# Nanobody substitutions against a Caldisphaera DUF424 domain-containing protein

Target sequence: MSYYINIINLETGEIMISMADKEIIGKKFEQRDGIVIDVDQNFYGSKLVDDEEALIYLKSADILILTGSKIVDMAIKEGIVNPDSVLEINGVKHVQVYKFAF

Starting nanobody, numbered sequentially along the chain: DVQLVESGGGLVQPGGSLRLSCAASGRTFSSYAMGWFRQAPGKAREFVVAIQGDEIKGDAVSLEGRFTISRDNAKNTVYLQINSLRPEDTAVYYCASSTYSFFLIPGIPELYDYWGQGTLVTVSS

All structures and binding outcomes here were computed, and none came from an assay.

## Trial 1: Asp54Ser, Phe102Pro, Phe103Gly

The starting nanobody was the first template. Its CDR2 Asp54 had no steady contact. In CDR3, Phe102 made a backbone hydrogen bond to target Gln96, which Phe103 only grazed. With these substitutions, the complex was predicted to be less stable. The variant could not be placed reliably. Proline has no backbone NH and glycine adds flexibility, so either may have unsettled the loop.

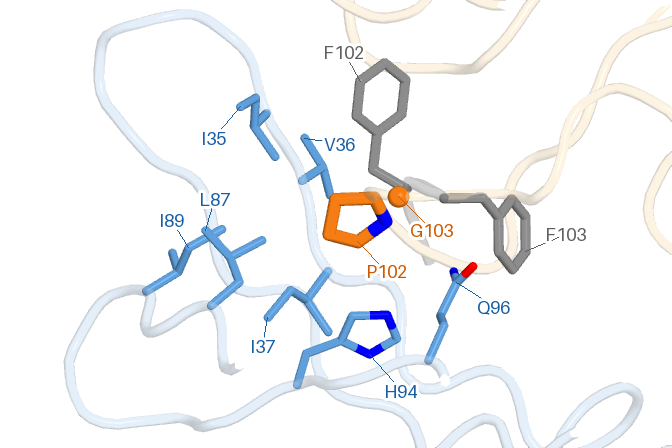
Phe102Pro and Phe103Gly near target Ile37, His94 and Gln96, with old side chains gray, new ones orange and target residues blue. Throughout, dashed lines are the polar contacts of just the one model drawn; the text goes by what most predictions agree on, which may be fewer bonds.

## Trial 2: Phe103Arg, Ile105Leu, Glu110Arg

In CDR3, Phe103 skimmed target Gln96 and Ile105 rested on target Tyr98. Binder Glu110 lay against target Leu10 and hydrogen-bonded to the backbone of target Glu11, despite their like charges. Predicted binding deteriorated sharply, and the pose was uncertain. Arginine might have complemented Glu11, but it cannot accept a hydrogen bond as glutamate does, which may have mattered more.

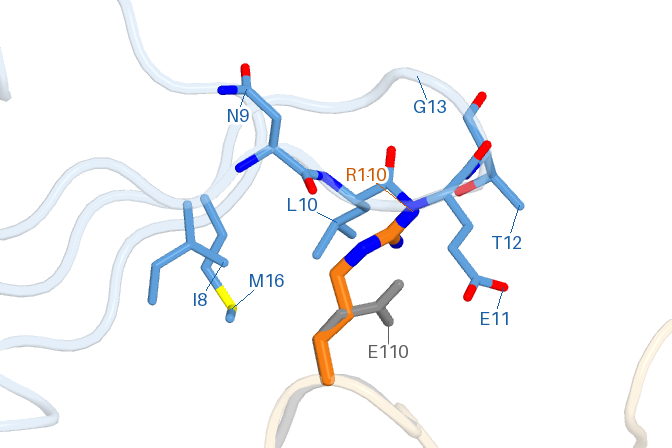
Glu110Arg near target Leu10 and Glu11, with the variant overlaid on the template's pose.

## Trial 3: Ser31Thr, Tyr100Arg, Phe103Tyr

CDR1 Ser31 touched target Val36, CDR3 Tyr100 leaned on target Phe43, and binder Phe103 brushed target Gln96. With these substitutions introduced, predicted affinity fell. No dependable pose emerged. A charge beside the nonpolar Phe43 ring was one possible cause, though it was not tested alone.

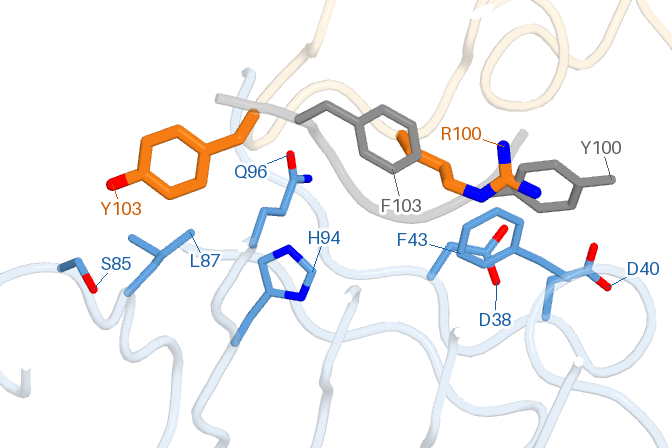
Tyr100Arg and Phe103Tyr near target Asp38, Phe43 and Gln96.

## Trial 4: Glu55Trp, Glu110Arg

CDR2 Glu55 had no lasting contact, while binder Glu110 engaged target Leu10 and the Glu11 backbone. Relative to the template, computed affinity decreased greatly, with no trustworthy placement. Sharing Glu110Arg with trial 2 made the charge reversal a suspect, but the bulky tryptophan could also have contributed.

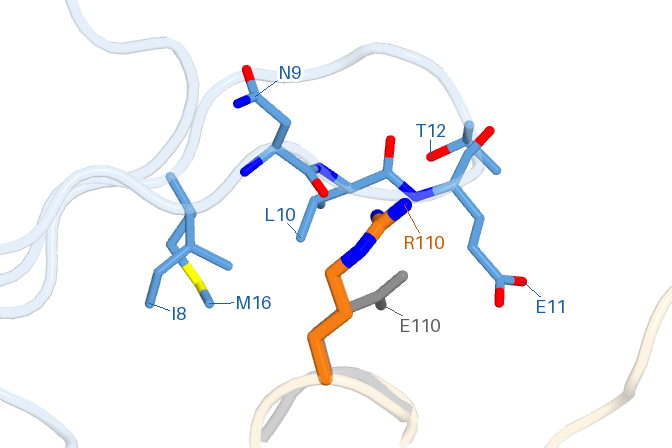
Glu110Arg beside target Ile8, Leu10 and Glu11, superimposed on the template's pose.

## Trial 5: Ser31Pro, Tyr32Arg, Glu110Gly

In CDR1, Ser31 met target Val36, and Tyr32 lightly touched target Lys28 and Asp38. Binder Glu110 held the target's Glu11 backbone. The substituted complex was expected to be much less stable, and its geometry was unresolved. Glycine removed the charge clash with Glu11, but also any side chain able to bond there. The CDR1 changes may have added to the loss.

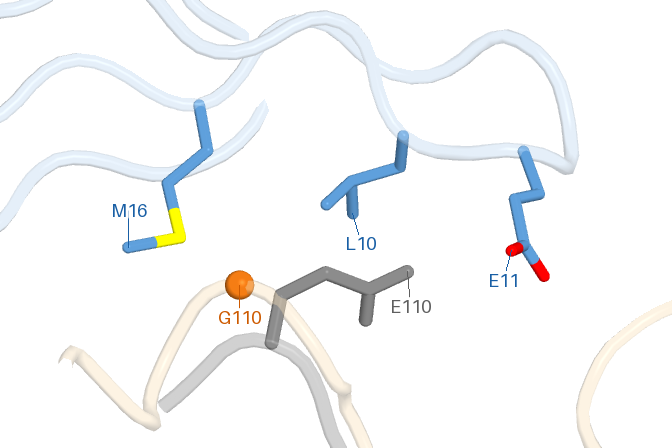
Glu110Gly near target Leu10, Glu11 and Met16.

## Trial 6: Tyr100His, Phe103Thr

Binder Tyr100 lay against target Phe43, and binder Phe103 sat at the fringe of target Gln96. Modelled binding deteriorated severely, leaving no credible pose. Both replacements were smaller and more polar, so this part of CDR3 may have needed more hydrophobic character.

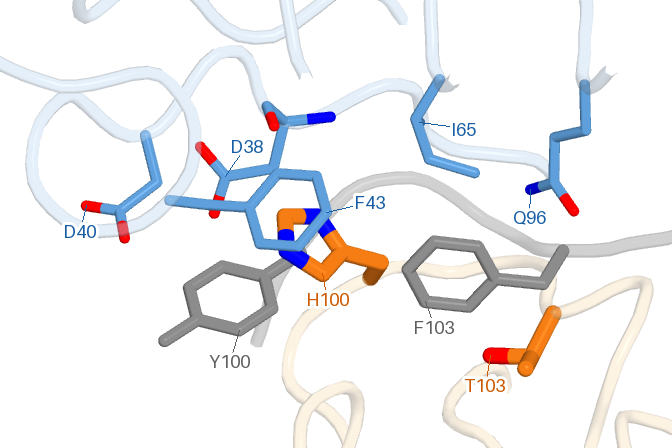
Tyr100His and Phe103Thr near target Phe43, Ile65 and Gln96.

## Trial 7: Tyr32Phe, Gln52Arg, Leu104Tyr

Binder Tyr32 grazed target Lys28 and Asp38, CDR2 Gln52 had no consistent partner, and CDR3 Leu104 made a backbone hydrogen bond to target Gln96. Once these substitutions were in place, predicted affinity fell. The pose was too uncertain to explain why, although a larger side chain at 104 might have displaced that backbone.

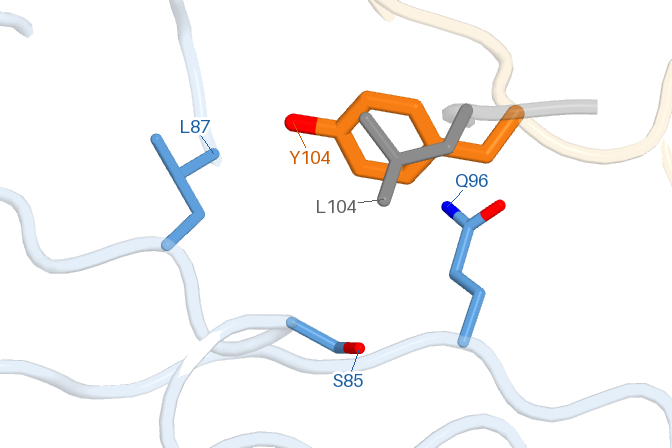
Leu104Tyr near target Ser85, Leu87 and Gln96.

## Trial 8: Thr99Tyr, Ser101Asp, Leu111Asn

In CDR3, Thr99 and Ser101 made marginal contact with target Asp38 and Val36, respectively, while Leu111 nestled against target Met16 and Phe43. Computed affinity decreased steeply from the template's, and the binder found no clear position. Asparagine would suit those greasy neighbors poorly, and aspartate brought negative charge toward an acidic region, but neither effect was isolated.

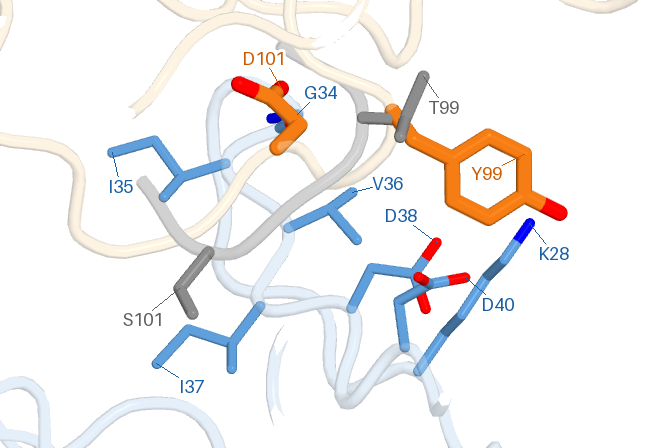
Ser101Asp and Thr99Tyr near target Val36, Asp38 and Asp40, laid onto the template's pose.

## Trial 9: Phe103Leu, Ile105Gln

Binder Phe103 just reached target Gln96, and binder Ile105 rested on target Tyr98. With this pair, the complex was predicted to be far more stable, and the variant became the template.

Leu103 and Gln105 kept much the same contacts. Elsewhere, binder Tyr32 settled against target Val36, and binder Thr99 formed a backbone-to-backbone hydrogen bond with target Asp38. The benefit may therefore have come from better seating of the loops.

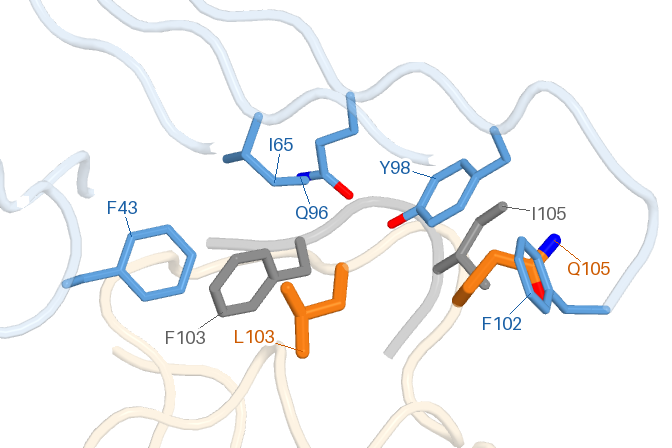
Ile105Gln and Phe103Leu near target Gln96, Tyr98 and Phe102.

## Trial 10: Leu103Pro

Binder Leu103 had only a glancing contact with target Gln96. Predicted binding deteriorated. Proline kept that contact, but neighboring binder Phe102 lost its backbone hydrogen bond to Gln96 while gaining contacts with target Ile37, Leu87 and His94. Proline's constrained backbone probably reshaped the loop, and the added packing did not compensate.

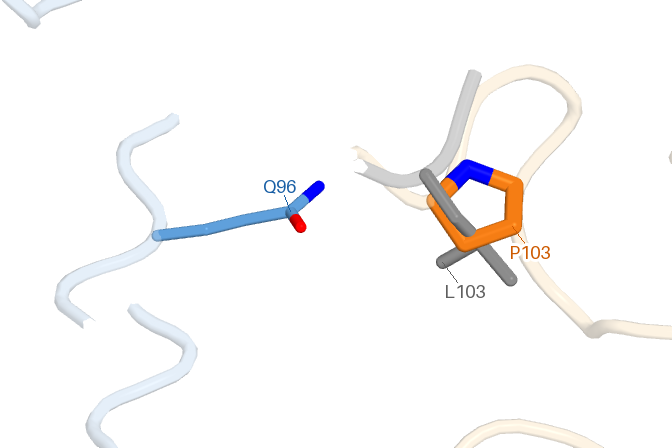
Leu103Pro beside target Gln96.

## Trial 11: Leu103Pro, Leu104Gly, Gln105Ile

Binder Leu103 skimmed target Gln96. Binder Leu104 bonded to Gln96 through its backbone and lay against both it and target Tyr98, which binder Gln105 also touched. With all three introduced, modelled affinity fell heavily.

Ile105 gained a backbone hydrogen bond to Tyr98 and contact with target Phe102, but Gly104 lost its bond and most of its packing. Binder Tyr100 also let go of target Tyr44, Ile65 and His94. Losing the Leu104 anchor plausibly compounded the proline's cost.

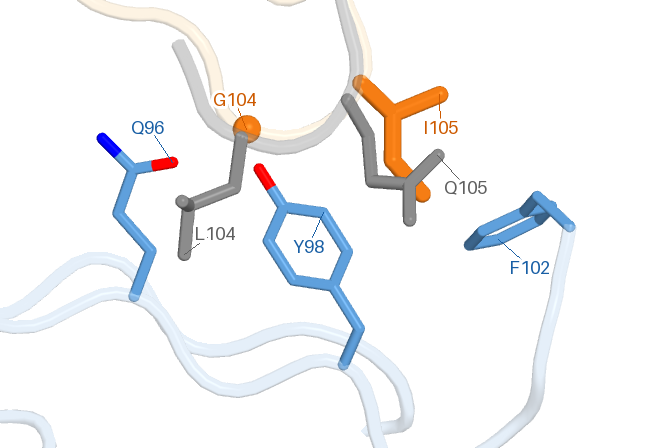
Leu104Gly and Gln105Ile near target Gln96, Tyr98 and Phe102.

## Trial 12: Thr28Ile, Thr99Lys, Gln105Ile

CDR1 Thr28 had no steady contact. Binder Thr99 paired its backbone with target Asp38 and touched target Phe43, while binder Gln105 met target Tyr98. Against the template, expected affinity decreased.

The pose shifted. Lys99 formed salt bridges with target Asp38 and Asp40 but lacked the backbone bond, Ile105 moved to target Gln96 and Val97, and Ile28 made no lasting contact. Binder Arg27 and Tyr32 lost their salt bridge and hydrogen bond to Asp38. The new charge pairs apparently did not repay the rearrangement.

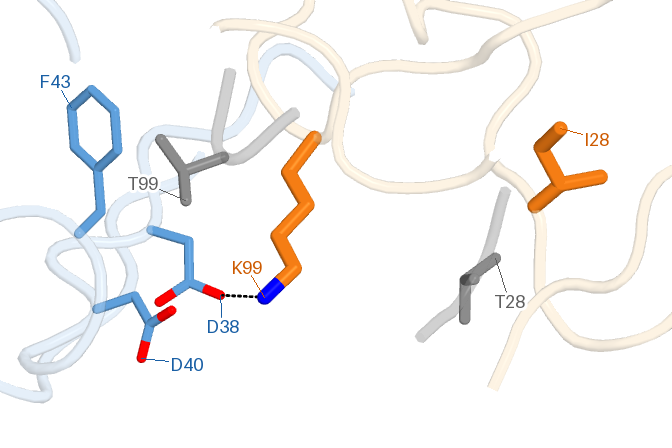
Thr99Lys and Thr28Ile, shown with target Asp38, Asp40 and Phe43.

## Trial 13: Tyr32Lys, Thr99Trp, Leu111Tyr

Binder Tyr32 touched target Val36 and, like binder Thr99, hydrogen-bonded to target Asp38. Binder Leu111 sat among target Met16, Ile65 and Tyr98. The resulting complex was predicted to be much less stable, with no reliable pose. Large rings at 99 and 111 may have crowded occupied sites, while lysine removed the aromatic contact at 32.

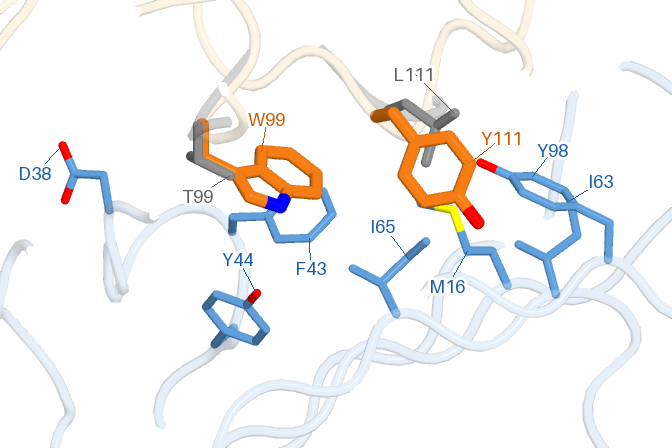
Leu111Tyr and Thr99Trp near target Met16, Asp38, Phe43 and Ile65, overlaid on the template's pose.

## Trial 14: Thr99Asn, Tyr100Ile, Gln105Phe

Binder Thr99 engaged target Asp38 and Phe43, and binder Gln105 touched target Tyr98. Binder Tyr100 contacted target Ile37, Phe43, Ile65 and His94 and hydrogen-bonded to target Tyr44. Predicted binding improved, and this variant became the template.

Asn99 preserved the backbone bond to Asp38, Ile100 made only light contacts, and Phe105 spread across target Gln96, Val97 and Tyr98. Binder Arg27 and Tyr32 lost their polar links to Asp38. The contacts alone did not explain the gain.

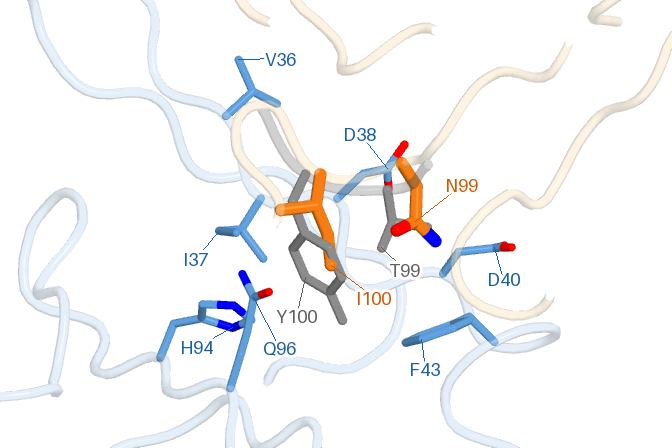
Tyr100Ile and Thr99Asn near target Ile37, Asp38, Phe43 and His94.

## Trial 15: Ile100Tyr

Binder Ile100 loosely touched target Val36, Ile37, Ile65, His94 and Gln96. With tyrosine restored, computed affinity fell. Yet Tyr100 pressed against target Ile37, Tyr44 and His94 and regained its hydrogen bond to Tyr44. The comparison favored isoleucine despite its lighter contacts, perhaps because the larger ring strained the loop's fit.

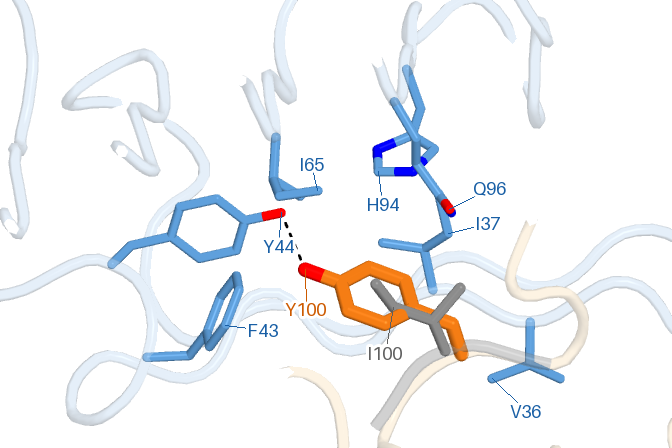
Ile100Tyr near target Ile37, Tyr44 and His94.

## Trial 16: Phe105Ile

Binder Phe105 lay across target Gln96, Val97 and Tyr98. Relative to the template, predicted affinity increased, and the substitution was carried forward.

Ile105 fitted against target Tyr98 and Phe102. In CDR1, Ser31 gained a hydrogen bond to the backbone of target Gly34, and Tyr32 recovered its bond to target Asp38. The smaller side chain may have let the binder seat better. The losses in trials 11 and 12, which also carried Ile105, could thus have come from the accompanying changes.

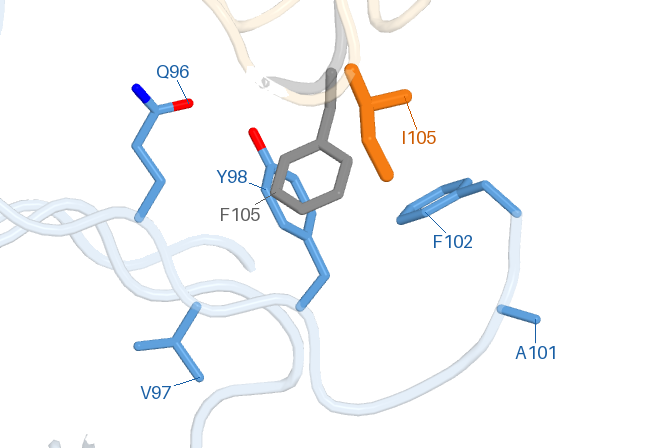
Phe105Ile near target Gln96, Val97, Tyr98 and Phe102.

## Trial 17: Ile100Tyr

In the updated template, binder Ile100 rested against target Phe43 and His94. With tyrosine, the complex was predicted to be far less stable.

Tyr100 added contacts with target Ile37, Tyr44 and Ile65, including the Tyr44 hydrogen bond. However, binder Ser31 lost its bond to target Gly34, and binder Tyr32 swapped target Asp38 for Lys28. As in trial 15, richer local contacts did not help, and here the ring may have disturbed CDR1's seating.

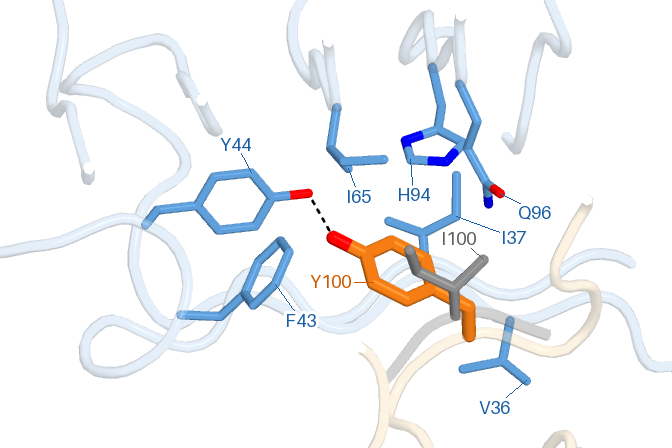
Ile100Tyr among target Phe43, Tyr44, Ile65 and His94.

## The final design

The best design came from trial 16: DVQLVESGGGLVQPGGSLRLSCAASGRTFSSYAMGWFRQAPGKAREFVVAIQGDEIKGDAVSLEGRFTISRDNAKNTVYLQINSLRPEDTAVYYCASSNISFLLIPGIPELYDYWGQGTLVTVSS

It carried Thr99Asn, Tyr100Ile and Phe103Leu, with position 105 back at its original isoleucine. Its predicted binding was far better than the starting nanobody's, and its interface was modelled with confidence.

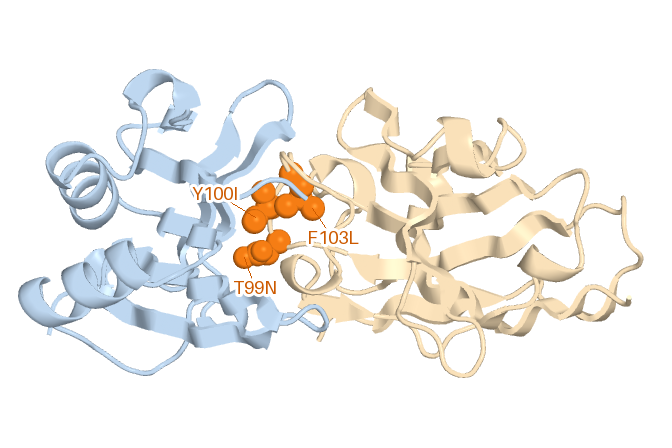
The whole final complex, with the target pale blue, the binder pale orange and side chains that differ from the start as orange spheres.

## What the predictions favored against this target

CDR3 carried most of the interface. The predictions favored backbone hydrogen bonds from binder Phe102 and Leu104 to target Gln96, supported by medium-sized aliphatic side chains. Binder Ile100 met target Phe43 and His94, Leu104, Ile105 and Ile108 surrounded target Tyr98, and Leu111 covered target Met16 and Ile65. Isoleucine beat tyrosine at 100 and phenylalanine at 105 in direct comparisons, and leucine beat proline at 103.

Polar contacts flanked this core. Binder Ser31, Ser101 and Asn99 bonded to the backbones of target Gly34, Val36 and Asp38, respectively, while binder Tyr32 also bonded to Asp38. Framework Arg45 formed a salt bridge with target Glu11, whose backbone was held by binder Glu110 despite the like charges.

The clearest things to avoid were proline at 103 and, in the later templates, tyrosine at 100. Evidence from combined substitutions also argued against glycine at 104, large or positive residues at 99, and replacing Glu110 or Leu111. Overall, the predictions favored preserving backbone bonds and the fit of the loops over adding contacts at any one position.